# Reading a nanobody interface on a DUF4354 protein

The surface this nanobody covers on its target, a DUF4354 family protein from Enterobacter kobei, spans strands, loops and a short helical stretch. Acidic side chains lie there among polar and nonpolar ones. All structures and binding outcomes here are computed predictions rather than measurements.

Target sequence: MFYKIIMFVYAALIFPTFASQVDDIAVFAFENSIGSISDNRNEAYVKSFNVTITNLSNEKVDLKGLCLKAFSPDKQSFVLHEADEILLTGSLKGNESLDGQATFVSKNSDVHNASMLKISKSC

Starting nanobody: QVQLVETGGGLVQAGGSLRLSCVASGGFSSIDRVGWFRQAPGKERDFVAGIYINTGKTYYQDSVKGRFTISRDNAKNTVYLQMNSLKPEDTAVYYCKARLRWFSLSDLTNHVWGRGTLVTVSS

Numbering is sequential along each chain, without an antibody scheme, and residues are the binder's unless marked as the target's. Each variant is made from, and compared with, the best design so far, called the template.

## 1. Y59->N

Does Y59->N damage the interface with the target?

No, it likely benefits binding. In CDR2, Y59 lies against target D84 and I86 and hydrogen-bonds to the aspartate. The smaller asparagine keeps only the isoleucine contact in this model, so the contacts do not explain the gain. The variant becomes the template.

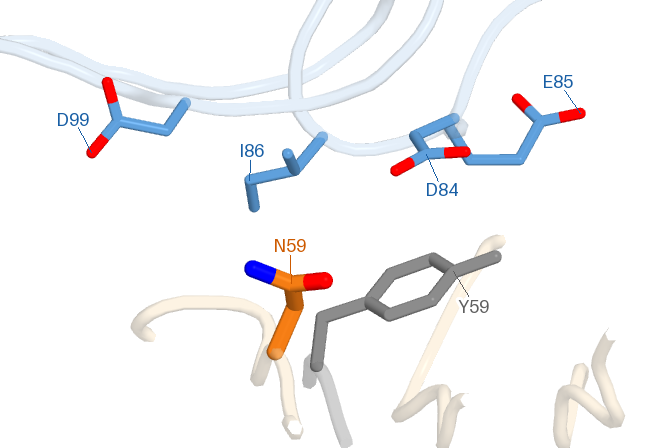
Y59->N, with the old side chain gray, the new one orange, and target D84, E85, I86 and D99 blue. These views use one predicted model apiece and draw its polar contacts as dashes; the text goes by what most predictions agree on, which may be fewer bonds.

## 2. F103->V and N110->Y

Are F103->V and N110->Y together expected to increase affinity?

Yes, an increase is expected. In CDR3, F103 rests on target V46, H81 and V105, whereas valine only grazes target I37. N110 brushes target H81 and E82, and tyrosine finds no lasting partner.

Meanwhile, W102 settles against target H81 and E82. Shrinking its neighbor may make room for that broad ring, but neither edit can be credited alone. Both carry forward.

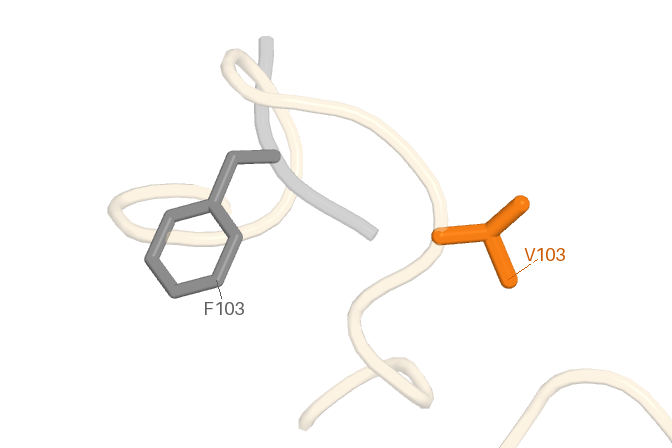
F103->V, with the old binder laid onto the new pose and no target residue near enough to draw.

## 3. Y52->I and N59->H

For binding, is Y52->I with N59->H an improvement or a regression over the template?

A large regression is predicted. These CDR2 residues both hydrogen-bond to target D84 in the current template, where N59 also bonds to the backbone of target D99. The variant cannot be placed reliably on the target. Disrupting this polar network is a plausible cause, though either edit could be responsible.

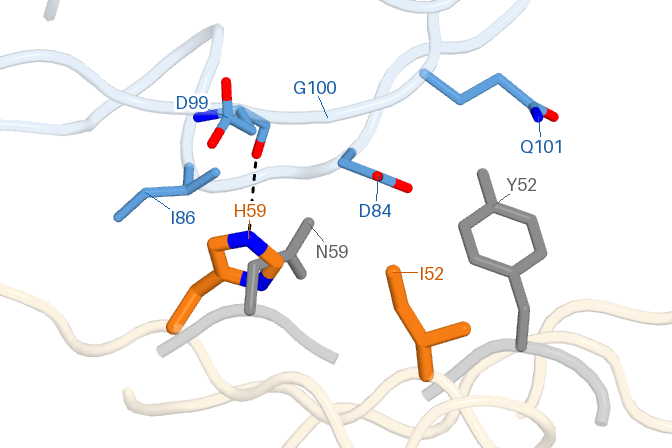
Y52->I and N59->H beside target D84, I86, D99, G100 and Q101.

## 4. R33->E

If R33->E goes into the binder, is the complex more or less stable?

Much less stable, by prediction. R33 in CDR1 forms salt bridges with target D84 and E85. Glutamate puts a negative charge opposite both acids, probably turning attraction into repulsion, and no dependable binding arrangement emerges.

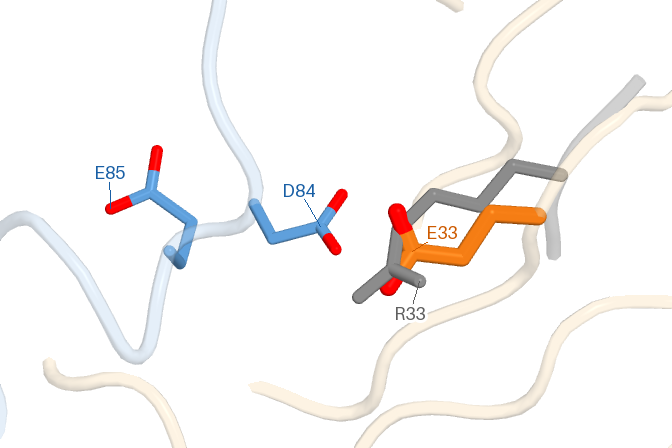
R33->E beside target D84 and E85.

## 5. Y52->F

Does Y52->F hurt or help binding?

It hurts predicted binding badly. Y52 lays its ring against target D84 and Q101 and hydrogen-bonds to the aspartate. Phenylalanine lacks only the hydroxyl, yet the binder's placement becomes uncertain, which suggests that this polar group matters.

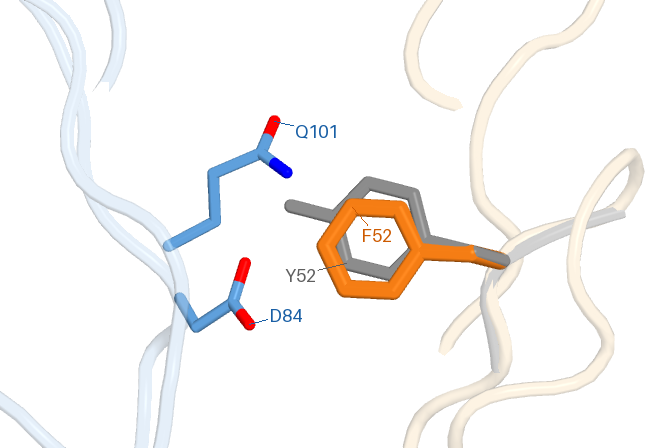
Y52->F laid onto the template's pose, with target D84 and Q101.

## 6. R33->F and R99->H

Do R33->F and R99->H together damage the interface?

Yes, binding likely suffers greatly. R33 pairs with target D84 and E85, and R99 in CDR3 with target E82. Phenylalanine is uncharged and histidine mostly so, making them poor substitutes opposite acids. The model finds no convincing complex, and each edit's share of the loss is unknown.

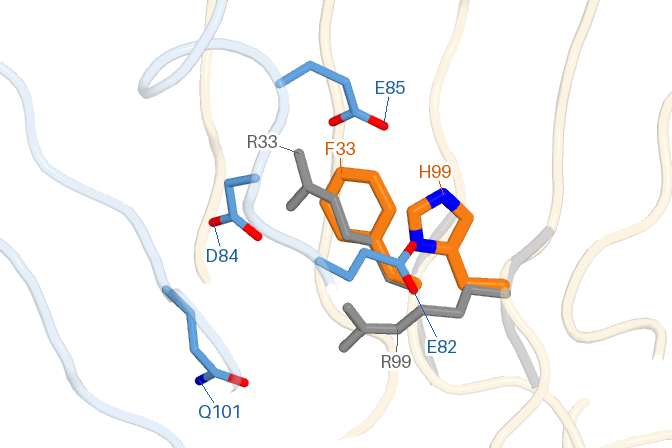
R33->F and R99->H laid onto the template's pose, with target E82, D84, E85 and Q101.

## 7. Y52->L

Is Y52->L expected to raise affinity for the target?

No, a large decrease is expected, and the bound position is unresolved. Leucine offers neither tyrosine's flat ring against target D84 and Q101 nor its hydrogen bond. Hydrophobic bulk alone seems insufficient here.

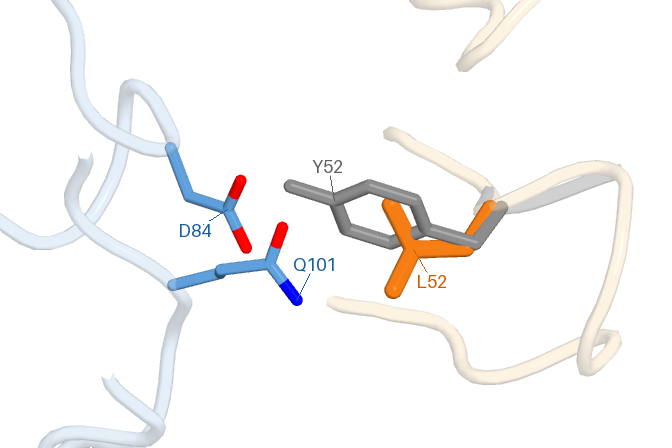
Y52->L superimposed on the template's pose, near target D84 and Q101.

## 8. L105->R

Does the L105->R variant improve on the template's binding or fall behind it?

It is predicted to fall far behind. L105 in CDR3 nestles among target I37, D39, N42 and A44. Arginine could in principle pair with the aspartate, but no trustworthy complex results. Its long, charged side chain may fit this patch poorly.

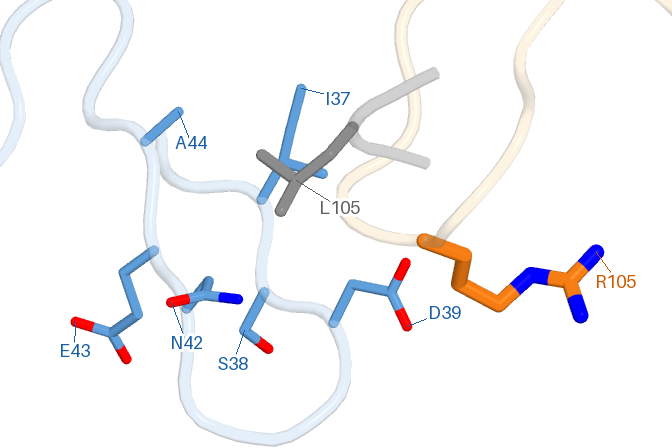
L105->R laid onto the template's pose, with target I37, D39, N42 and A44.

## 9. T109->S

Would T109->S make the complex more or less stable?

Far less stable, according to the model. T109 in CDR3 has no persistent contact with the target, and serine only skims target H81 and E82. These contacts do not explain the loss, although threonine's branched side chain might help shape the loop.

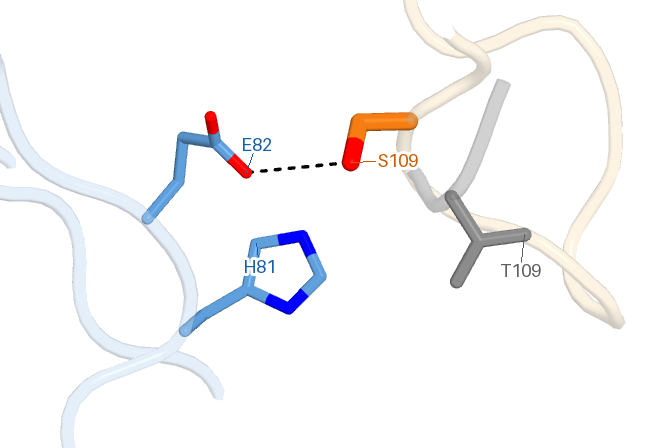
T109->S near target H81 and E82.

## 10. Y52->Q and S104->A

Do Y52->Q and S104->A together help or hurt binding?

They are predicted to hurt it severely, leaving no reliable placement. The first edit removes the tyrosine seated on target D84 and Q101, while the second replaces a CDR3 serine that merely brushes target I37. The old contacts point toward position 52, but this pair cannot separate the effects.

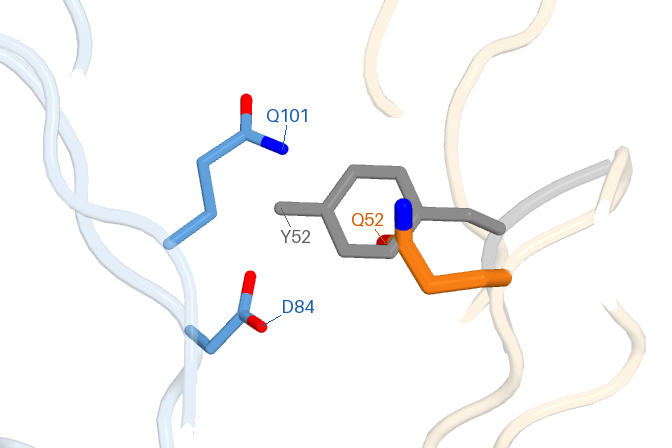
Y52->Q with target D84 and Q101.

## 11. L105->F

Does L105->F harm the interface?

Yes, binding likely suffers a great deal. Phenylalanine keeps leucine's contacts with target I37, N42 and A44 but loses target D39. Elsewhere, W102 leaves target E82, while R99 gains a salt bridge to target D84. The larger ring may shift CDR3 unfavorably despite being hydrophobic.

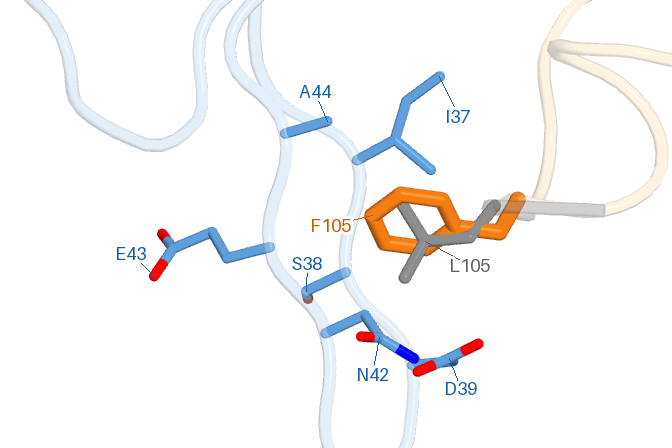
L105->F among target I37, D39, N42 and A44.

## 12. K57->L

Should K57->L be expected to increase affinity?

No, a steep decrease is expected. K57 in CDR2 hardly reaches target N50, and leucine only grazes target Q101. Elsewhere, Q61 loses its hydrogen bond to target T89, W102 loses contact with target E82, and L108 trades target I37 for target A44. The harm may be indirect, since local contacts do not account for it.

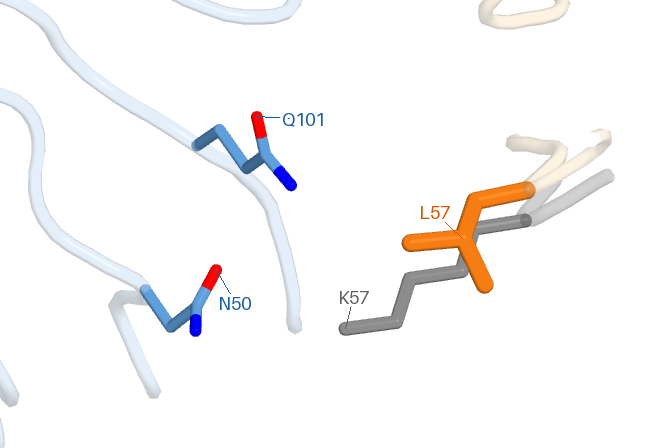
K57->L near target N50 and Q101.

## 13. Y52->Q

Is Y52->Q alone an improvement or a regression for binding?

A large predicted regression. Glutamine can form hydrogen bonds, but here it loses target D84 and scarcely meets target Q101. W102 also comes off target H81 and E82, and a new bridge from R99 to target D84 does not compensate. Position 52 appears to need both ring and hydroxyl.

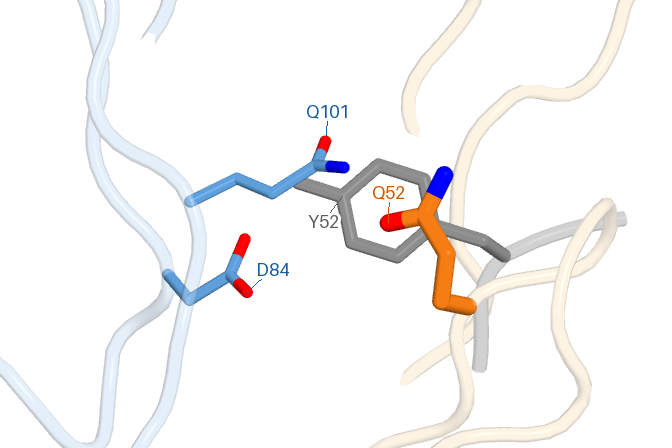
Y52->Q beside target D84 and Q101.

## 14. L108->S

With L108->S, is the complex more or less stable?

It is computed to be much less stable. L108 in CDR3 rests against target I37 and H81, and its backbone hydrogen-bonds to that histidine. Serine holds none of these contacts. V103 moves onto the same target residues, while W102 loses target H81, E82 and T103, suggesting that leucine helps seat the loop.

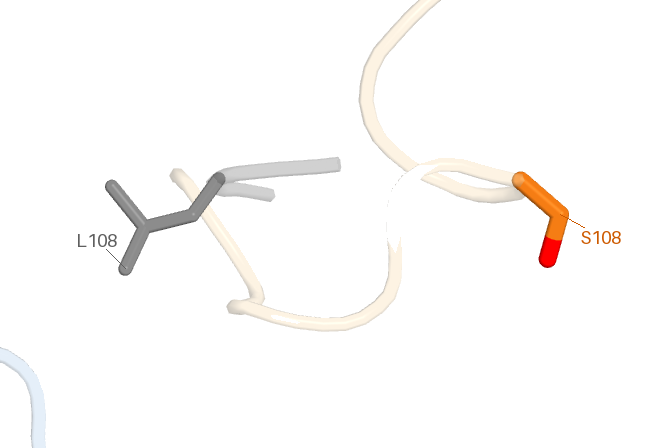
L108->S, with the old binder laid onto the new pose and no target residue close enough to show.

## 15. S104->K

Does S104->K hurt or help binding?

It helps, by prediction. Serine and lysine alike only brush target I37, so direct contacts leave the gain unexplained. Extra positive charge may suit the acidic surface, although K104 forms no salt bridge. This variant becomes the template.

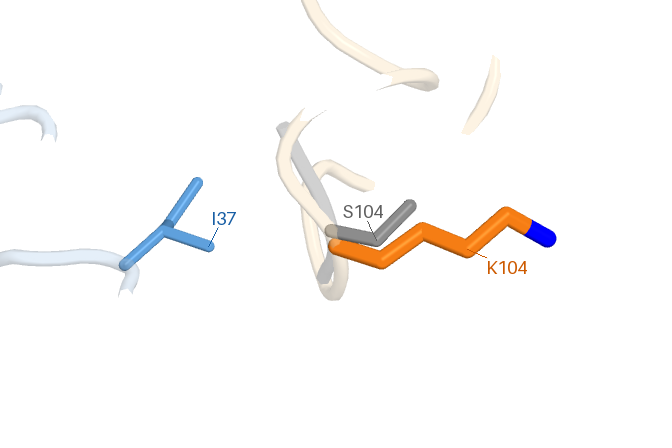
S104->K near target I37.

## 16. L105->V

Does L105->V damage the interface?

No, binding likely holds about level. Valine retains target I37, D39 and N42, exchanges target A44 for target E43, and adds a hydrogen bond from its backbone to target D39. L108 also gains contact with target V105. A smaller aliphatic residue seems acceptable, but the template keeps leucine.

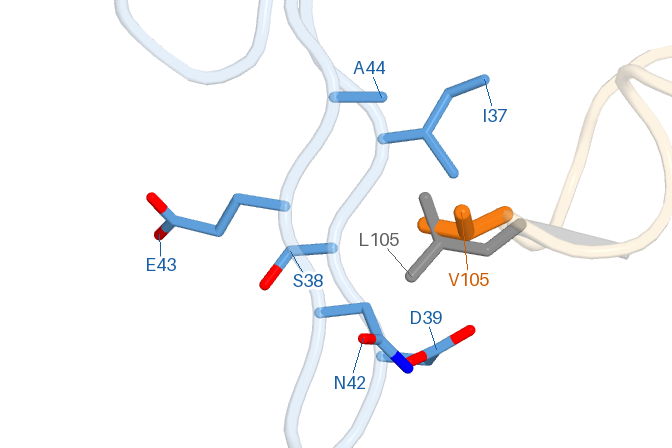
L105->V among target I37, D39, N42, E43 and A44.

## 17. H111->D

Is H111->D expected to increase affinity?

No, a large drop is expected. H111 in CDR3 hydrogen-bonds to target E82, whereas aspartate sets a negative charge beside that acid. The repulsion and lost bond probably outweigh any relief as D62 parts from the like-charged target E96.

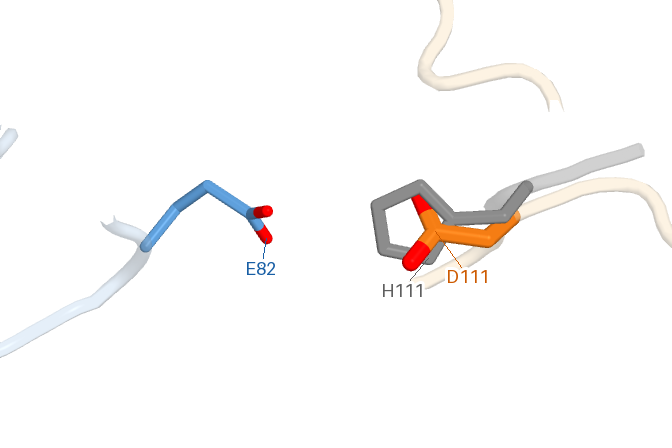
H111->D beside target E82.

## The resulting design

The best design is variant 15, which carries Y59->N, F103->V, S104->K and N110->Y. It is predicted to bind far better than the starting nanobody, with a confidently modelled interface.

Final sequence: QVQLVETGGGLVQAGGSLRLSCVASGGFSSIDRVGWFRQAPGKERDFVAGIYINTGKTNYQDSVKGRFTISRDNAKNTVYLQMNSLKPEDTAVYYCKARLRWVKLSDLTYHVWGRGTLVTVSS

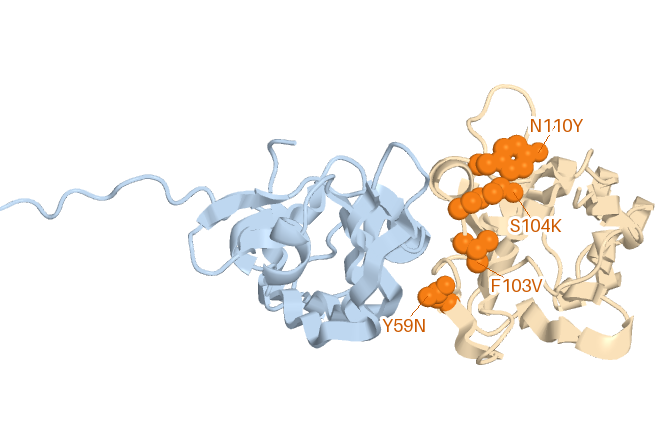
The final complex, with the target pale blue, the binder pale orange and side chains changed from the start as orange spheres.

## What this target wants from a binder

The predictions favor positive charges and hydrogen-bond donors facing target E82, D84 and E85. R33, K97 and R99 supply salt bridges, H111 supplies a hydrogen bond, and tyrosine at 52 outperforms every replacement tried.

They also favor close nonpolar packing by CDR3: W102 against target V46, H81, E82 and T103, leucine at 108, and a modest aliphatic side chain, leucine or valine, at 105. Asparagine at 59, lysine at 104 and the V103 and Y110 pair improve predicted binding for less clear reasons.

The modelled results argue against acids at 33 or 111, arginine or phenylalanine at 105, and serine at 108. They also favor keeping K57 and T109, which shows that a residue with little target contact is not necessarily free to change.